Design review: a minibinder against an Nbr1 FW domain-containing protein

The binder covered two surfaces of its target, an Nbr1 FW domain-containing protein from Corallococcus: a hydrophobic helix near the N-terminus, and a patch of strands and loops mixing aromatic and polar side chains. All structures and binding outcomes here were computed, and none was measured.

Target sequence: MRKQMAVLAAVLFSSVVGCGAESDTDPNDALSLETYSQPIAGDCSDYVSDVNYLDYSNVTKGTTITKKWKIKNCGTTNWTTSYQVVKESGSAGFCTSFTLTSGMSAGSTAEIWATCNVPNTAGQYSANFKVADYNGTKFGDAFWVIVNAQ

Starting binder, 91 residues: DFFERLFEMLEKDPETFVRMMKKVLRKMDSFSPLHFDFPDLLHEIEGSNDPEEMFEKFLRLLVKMKQEEPQAFQQMMRLMMQLYAEEMAKQ

The predicted pose of the binder on its target:
Amino acid sequence: MRKQMAVLAAVLFSSVVGCGAESDTDPNDALSLETYSQPIAGDCSDYVSDVNYLDYSNVTKGTTITKKWKIKNCGTTNWTTSYQVVKESGSAGFCTSFTLTSGMSAGSTAEIWATCNVPNTAGQYSANFKVADYNGTKFGDAFWVIVNAQ
Amino acid sequence: DFFERLFEMLEKDPETFVRMMKKVLRKMDSFSPLHFDFPDLLHEIEGSNDPEEMFEKFLRLLVKMKQEEPQAFQQMMRLMMQLYAEEMAKQ
């Protein structure tokens, strides 16, 4: 066991293994960089906790759930109702991007929630989110929901 | 040696290890932790399983990330080192 961990650790720090001249996709595809523009100075979002539906919670397929998180505006900007919660990844048709209904003042902590339609097929479903400003520029911590539908 | 310190954290205080690792994953750019099953692995670690076995699984996920998403791997390593140092400074 410890020998295997030492081998794995050596692989992780080796510049030879996994090292290639492979660049990401064409830099000219950077036309989609609009979603990676600089955040507004003072925008900051901290995930605090899950309020419900801890990772891998069982849920009933074909129902609607309300997933809640506690989030802190750790920055100096007030989030307006034009700020968004954008889905970065996850299962298609499960939880989508949404807007904040009342915004959040700088320094405050509040619950935010998503209404998620659980597909009518048993399986694992997930969605990963970040807060974004009114232009869609994401910032701060990611937060997510992952459930087992039965 | 850094991984030795991480293993010591997992062994002595798995809840703090999991909290730190989730914080790392939350701070990563465009990376989705759900793609690499990190939330599931972190849940298993909290379940009081064999620390060596759980840490080996963690390292194997890191090796896979290094191979498949090398830029995300580099960011993850920087965040792990930064947040580990911050956690130790609180002690």
């Amino acid at each position: 066991m410890r020998k295997q961990m030492a081998v794995l650790a050596a692989v992780l720090f080796s510049s030879v293994v996994g090292c290639g001249a492979e660049s990401d996709t064409d830099p000219n595809d950077a036309l989609s960089l609009e979603t990676y523009s600089q955040p507004i100075a003072g925008d900051c979002s901290d995930y605090v906790s899950d309020v419900n539906y801890l990772d891998y919670s069982n849920v009933t397929k074909g129902t609607t759930i309300t997933k809640k998180w506690k989030i802190k505006n750790c920055g100096t900007t007030n989030w307006t109702t034009s700020y968004q919660v954008v889905k970065e990844s996850g299962s298609a048709g499960f939880c989508t991007s949404f807007t904040l209904t009342s915004g959040m003042s700088a320094g405050s902590t509040a619950e935010i929630w998503a209404t998620c339609n659980v597909p009518n097929t048993a399986g694992q479903y997930s969605a990963n989110f970040k807060v974004a400003d009114y232009n869609g520029t994401k910032f701060g911590d990611a937060f997510w929901v992952i459930v087992n539908a039965q | 040696d850094f991984f030795e310190r991480l293993f010591e954290m997992l062994e002595k205080d798995p809840e703090t290890f999991v909290r730190m690792m989730k914080k790392v994953l939350r701070k990563m750019d465009s990376f989705s932790p759900l793609h690499f099953d990190f939330p599931d692995l972190l849940h298993e670690i909290e379940g009081s399983n064999d620390p060596e076995e759980m840490f080996e699984k963690f390292l194997r996920l890191l090796v896979k990330m290094k191979q498949e998403e090398p830029q995300a791997f580099q960011q993850m390593m920087r965040l792990m080192m930064q947040l580990y140092a911050e956690e130790m400074a609180k002690q």

In the starting model, binder helices 1, 4 and 5 gathered around the target helix, chiefly M5, L8 and L12. Binder helices 2 and 3 and the loop between them lay across target Y47, Y56, D141, W144 and their neighbours. Each candidate was made from the best design so far, called the template, and compared with it.

Candidate 1. F3E/D29S was predicted to give a far worse binder than the template. F3, in binder helix 1, had rested against target A9, L12 and F13, while binder loop residue D29 only grazed target K130. The variant could not be placed confidently on the target. A charge in that nonpolar patch was a plausible cause, though the pair alone could not assign blame.

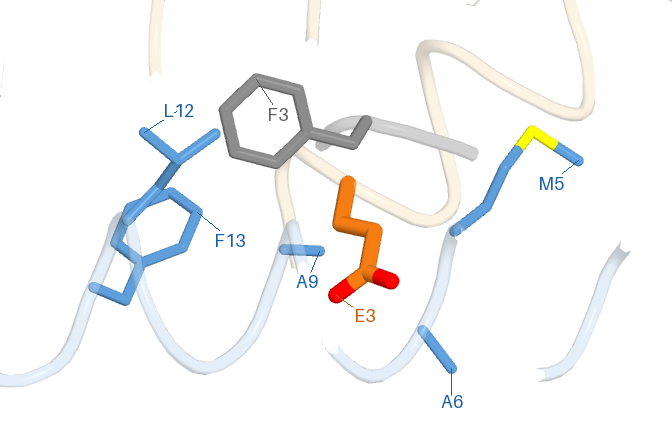
F3E laid onto the template's pose near target A9, L12 and F13, with the old side chain gray, the new one orange and target residues blue. Only one of the repeated predictions is pictured each time, with dashes for its possible hydrogen bonds; some don't hold up in repeat predictions, and the text doesn't count them.

Candidate 2. With F55N in place, the binder fell far below the template in the predictions. F55, in binder helix 4, had lain against target M5, and with asparagine no reliable pose emerged. Methionine sits well against an aromatic face, so losing the broad ring probably removed a support for the target helix.

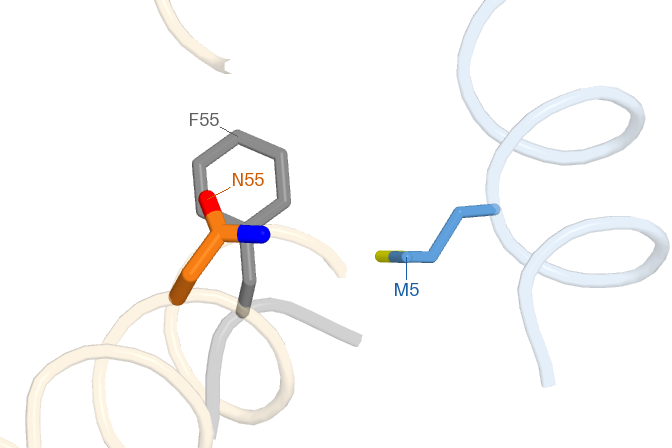
F55N laid onto the template's pose beside target M5.

Candidate 3. For R26W/E56T, predicted affinity dropped far below the template's. R26, in binder helix 2, had hydrogen-bonded to target Y47, contacted Y47, D141 and W144, and paired its backbone with that of A142. E56, in binder helix 4, only brushed target Q4, M5 and L8. The variant had no dependable pose. A rigid indole may have fitted poorly where the flexible arginine lay, but the two mutations were not separated.

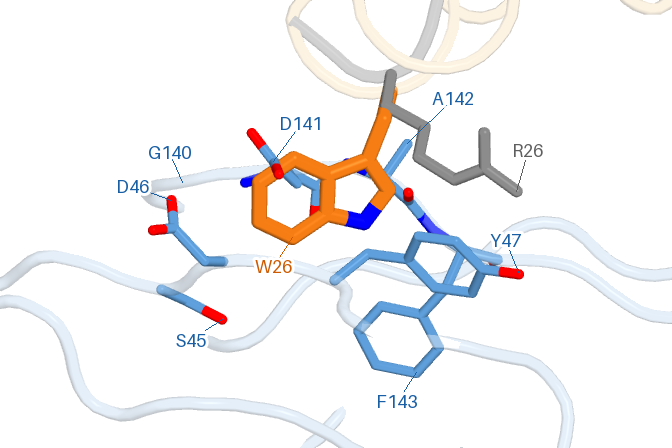
R26W laid onto the template's pose near target Y47, D141 and A142.

Candidate 4. For the F3S variant, binding was expected to be far weaker than the template's. The binder's ring had covered target A9, L12 and F13, and without it the placement became uncertain. Serine is small and uncharged, which suggested that simply losing the hydrophobic bulk did the damage.

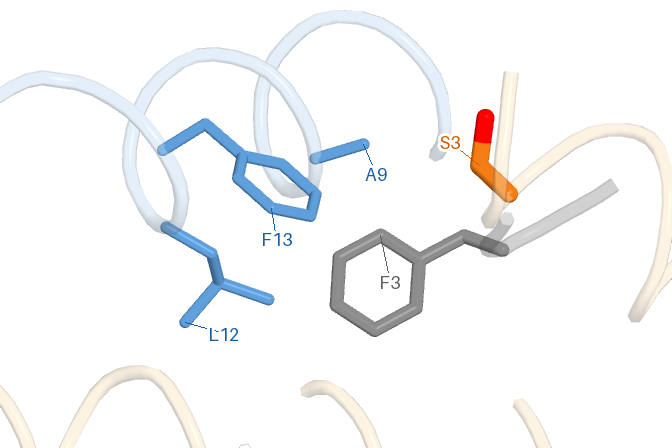
F3S laid onto the template's pose beside target A9, L12 and F13.

Candidate 5. Against the target, S30K made for a far worse binder in the model. S30, in the loop after binder helix 2, had made only glancing contact with target E88. Lysine might have paired with that acid, yet no convincing complex formed. The old contact did not explain the loss; crowding or repulsion from nearby target K130 were possibilities.

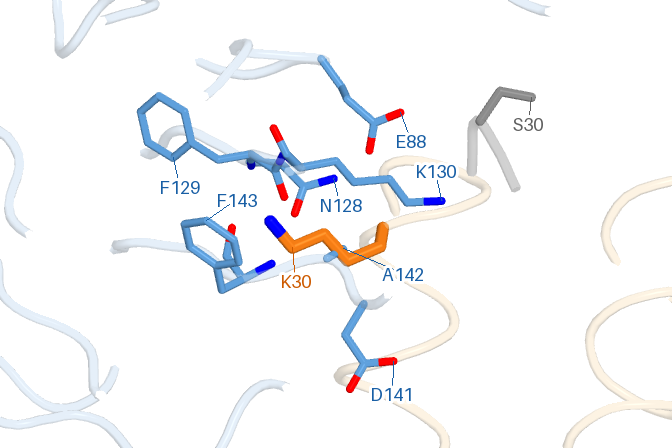
S30K laid onto the template's pose near target E88, N128 and K130.

Candidate 6. R26K/L34Q was judged a far worse binder by prediction, and its pose was unresolved. Lysine kept the charge of binder R26 but lacked the flat guanidinium group suited to lying among target Y47, D141 and W144. In binder helix 3, glutamine put a polar amide where L34 had touched target S126 and I146. Either mutation could have been responsible.

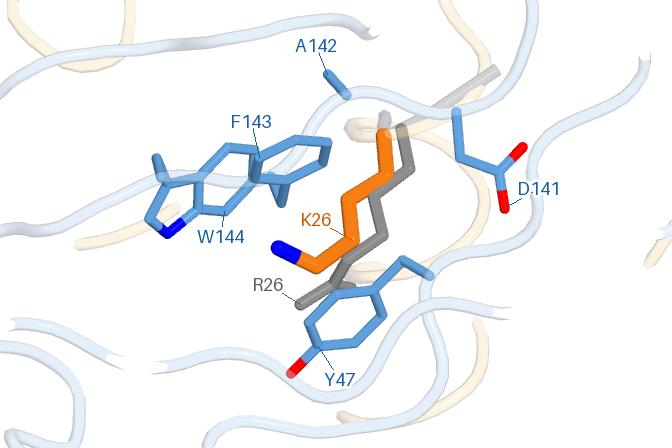
R26K with target Y47, D141, A142 and W144.

Candidate 7. With F3E alone, the binder was predicted to underperform the template by a wide margin, again without a trustworthy pose. This mutation was therefore enough to account for candidate 1, leaving the effect of D29S unknown. Together with F3S, it implied that target A9, L12 and F13 needed a large nonpolar partner.

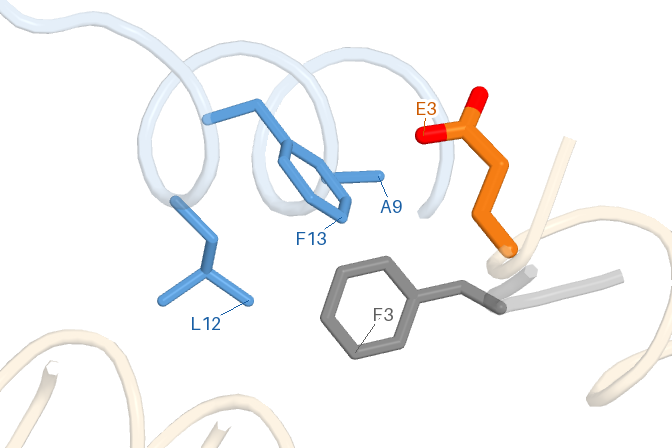
F3E laid onto the template's pose beside target A9, L12 and F13.

Candidate 8. For D40P/F73Y, computed affinity decreased sharply, and no pose could be trusted. D40, in binder helix 3, had touched target Y56 and hydrogen-bonded to it through the backbone. F73, in binder helix 5, had leaned on target L12. Proline removes a backbone NH and can distort a helix, while tyrosine brings a hydroxyl to a greasy contact. Neither was tested alone.

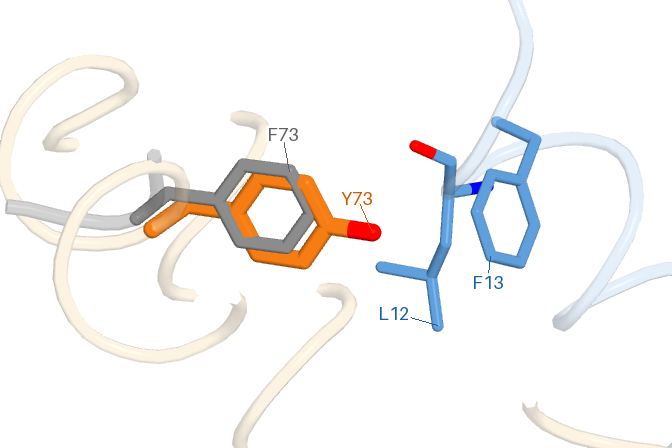
F73Y laid onto the template's pose near target L12 and F13.

Candidate 9. The S30K/E56M variant was expected to bind far more weakly than the template. Binder S30 had been at the edge of target E88, and binder E56 at the edge of Q4, M5 and L8. Methionine might suit the latter, largely nonpolar surface, but the variant found no settled position. Since S30K had done the same alone, this showed only that E56M did not rescue it.

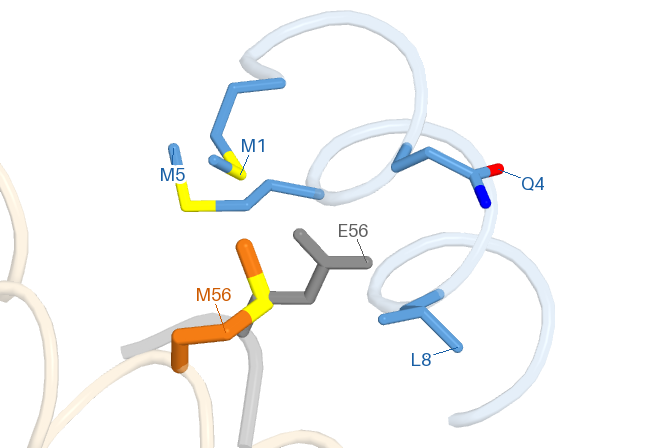
E56M laid onto the template's pose near target Q4, M5 and L8.

Candidate 10. F55I made for a far worse predicted binder. Isoleucine kept the helix 4 site facing target M5 hydrophobic, yet the pose was as uncertain as with asparagine. The site therefore seemed to need phenylalanine's reach or flat shape, which a shorter, branched side chain could not supply.

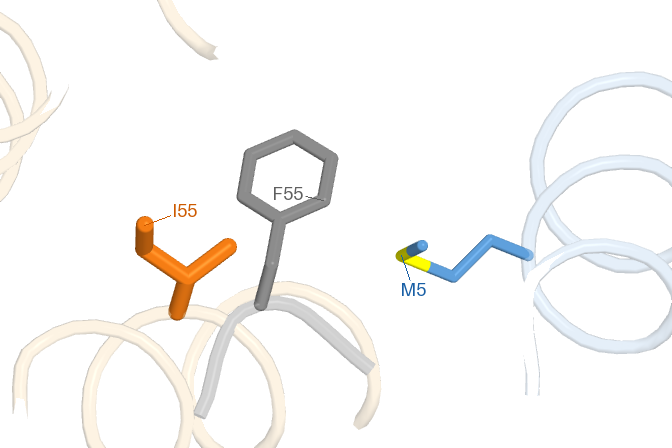
F55I laid onto the template's pose beside target M5.

Candidate 11. F31Y was predicted to give a better binder, and it became the template. In the binder loop, F31 had just reached target N128, whereas Y31 lightly touched E88. Elsewhere, binder L25 gained contact with target W144. The hydroxyl may have suited these polar surroundings and let the region settle, but such faint direct contact did not fully explain the gain.

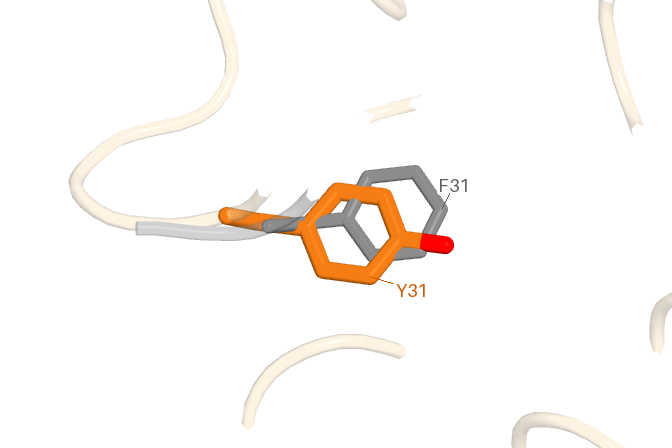
F31Y, with no target residue close enough to be drawn.

Candidate 12. With R26Y in place, the binder fell far short of the new template in the predictions. Binder R26 had nestled against target Y47, D141, A142 and W144, with a backbone hydrogen bond to A142. Tyrosine gave no credible pose. This single mutation suggested that a bulky, uncharged ring could not replace arginine, even among aromatic neighbours.

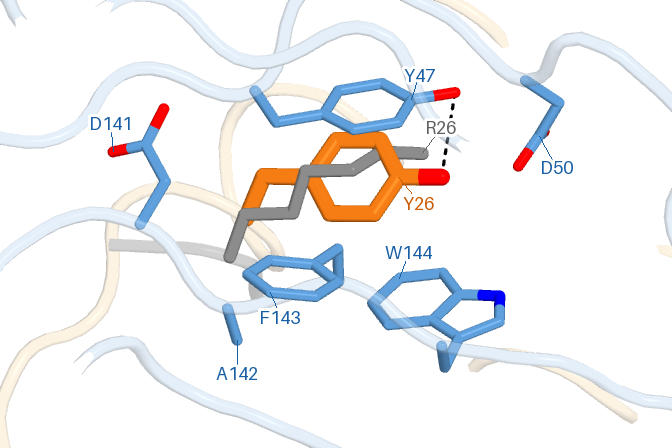
R26Y with target Y47, D141, A142 and W144.

Candidate 13. For Q74M, modelled affinity decreased relative to the template. Neither glutamine nor methionine at this site in binder helix 5 made lasting contact with the target, so the contacts offered no explanation.

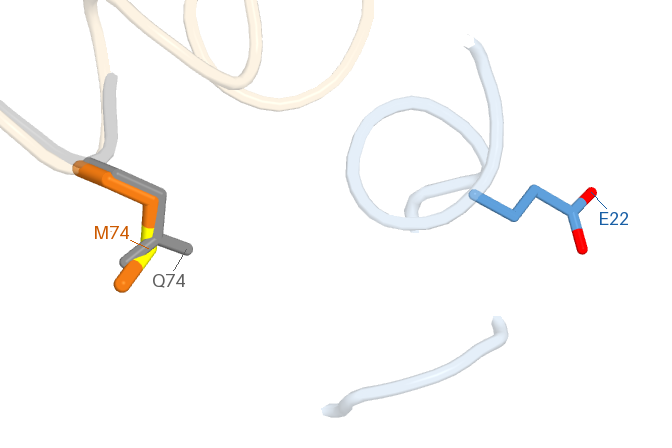
Q74M with target E22.

Candidate 14. For the R26T variant, binding was expected to be weaker than the template's. Threonine kept the contacts with target Y47, A142 and W144 and the backbone bond to A142, but no longer touched D141. The pose shifted, and binder K22 gained a salt bridge to target D50 and contacts with Y47 and W144. Hydrogen bonds were lost from binder M28 to target K130, and from binder P39 and D40 to target Y56. A small residue apparently fitted more easily than tyrosine, but arginine's reach and charge seemed to hold the wider interface in register.

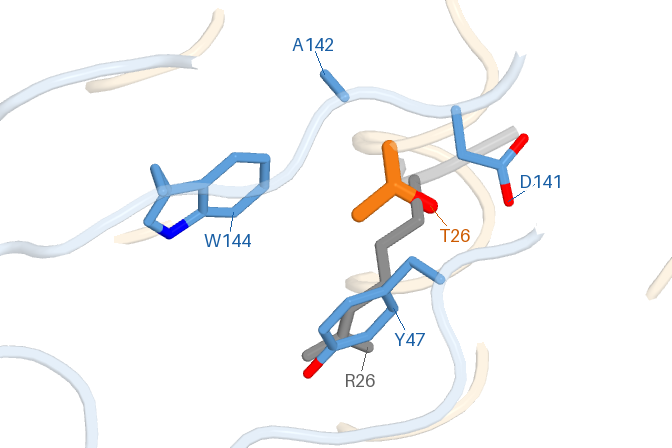
R26T with target Y47, D141, A142 and W144.

Candidate 15. Against the target, K27F made for a far worse binder in the model. K27, in binder helix 2, had formed a salt bridge with target D141, and with phenylalanine the binder had no assured position. A nonpolar ring cannot pair with a carboxylate, so the lost charge was the likely cause.

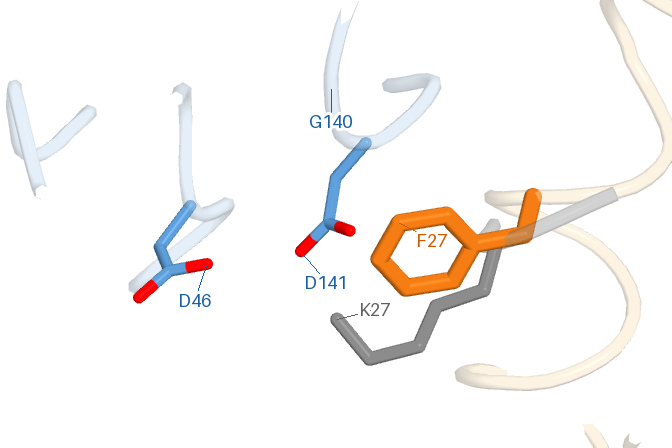
K27F laid onto the template's pose near target D46, G140 and D141.

Candidate 16. H35M/F36Y was predicted to give a better binder, and both mutations were carried forward. Neither original residue, in binder helix 3, had engaged the target consistently, and M35 did not either. Y36, however, hydrogen-bonded to target S89 and to the backbone of S89 and G90, and lay against S89 and S126. Its hydroxyl offered a plausible reason for the gain on this polar surface, although the mutations were not tested separately.

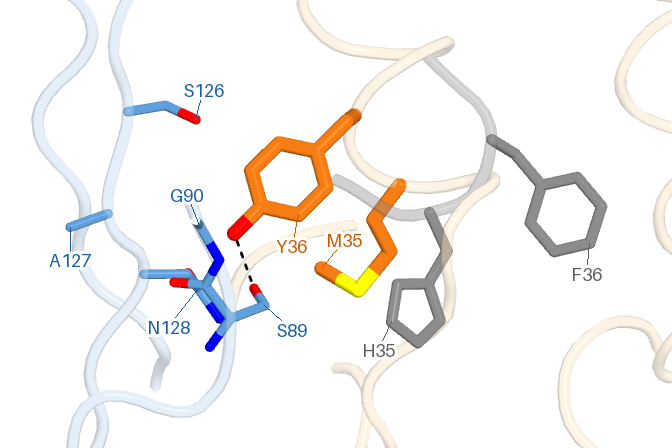
H35M/F36Y, with the old binder laid onto the new pose, near target S89, G90, S126 and N128.

Candidate 17. With P39L in place, the binder was predicted to outperform the template, and the mutation was kept. L39, in binder helix 3, retained proline's backbone hydrogen bond to target Y56 and added contact with W144 and I146. Binder Y31 also settled against target E88, M35 reached target N128, and Y36 gained a hydrogen bond to the N128 backbone. Leucine probably covered hydrophobic surface that proline could not reach, helping its neighbours seat more closely.

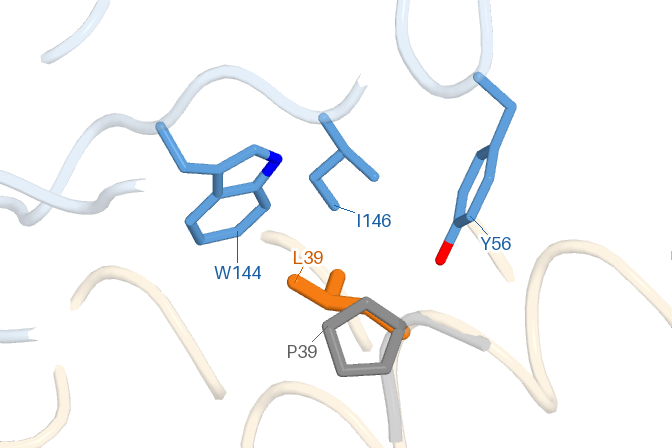
P39L with target Y56, W144 and I146.

The best design overall was candidate 17, carrying F31Y/H35M/F36Y/P39L. It had a confidently modelled interface and was predicted to bind far better than the starting design.

Final binder: DFFERLFEMLEKDPETFVRMMKKVLRKMDSYSPLMYDFLDLLHEIEGSNDPEEMFEKFLRLLVKMKQEEPQAFQQMMRLMMQLYAEEMAKQ

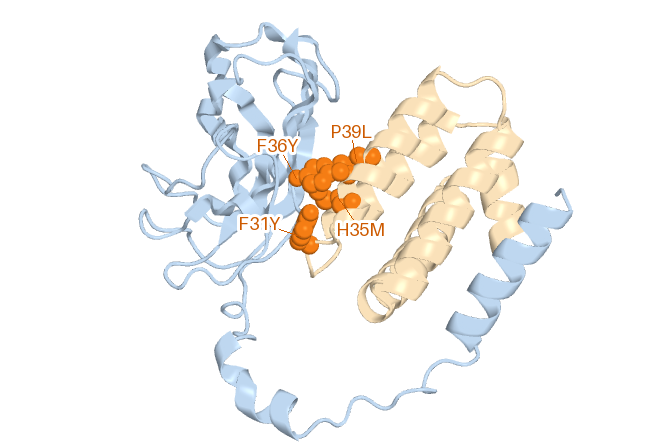
The whole final complex, with the target pale blue, the binder pale orange and side chains that differ from the start as orange spheres.

On the target helix, the predictions favored broad hydrophobic cover. That meant phenylalanine at binder position 3 against target A9 and L12, and at position 55 against target M5. Binder L59, L62, V63 and F73 completed this surface, though none was tested alone.

On the strands and loops, they favored binder R26 among target Y47, D141, A142 and W144, and binder K27 paired with D141. The gains all came on this second surface: tyrosine at binder position 31 near target E88, tyrosine at 36 (introduced with M35) bonding around target S89 and N128, and leucine at 39 over target W144 and I146.

The predictions argued against small or charged residues at binder position 3, asparagine or isoleucine at 55, tyrosine or threonine at 26, and phenylalanine at 27. They also disfavored lysine at 30 and methionine at 74, so a position with little or no target contact was not necessarily free to change.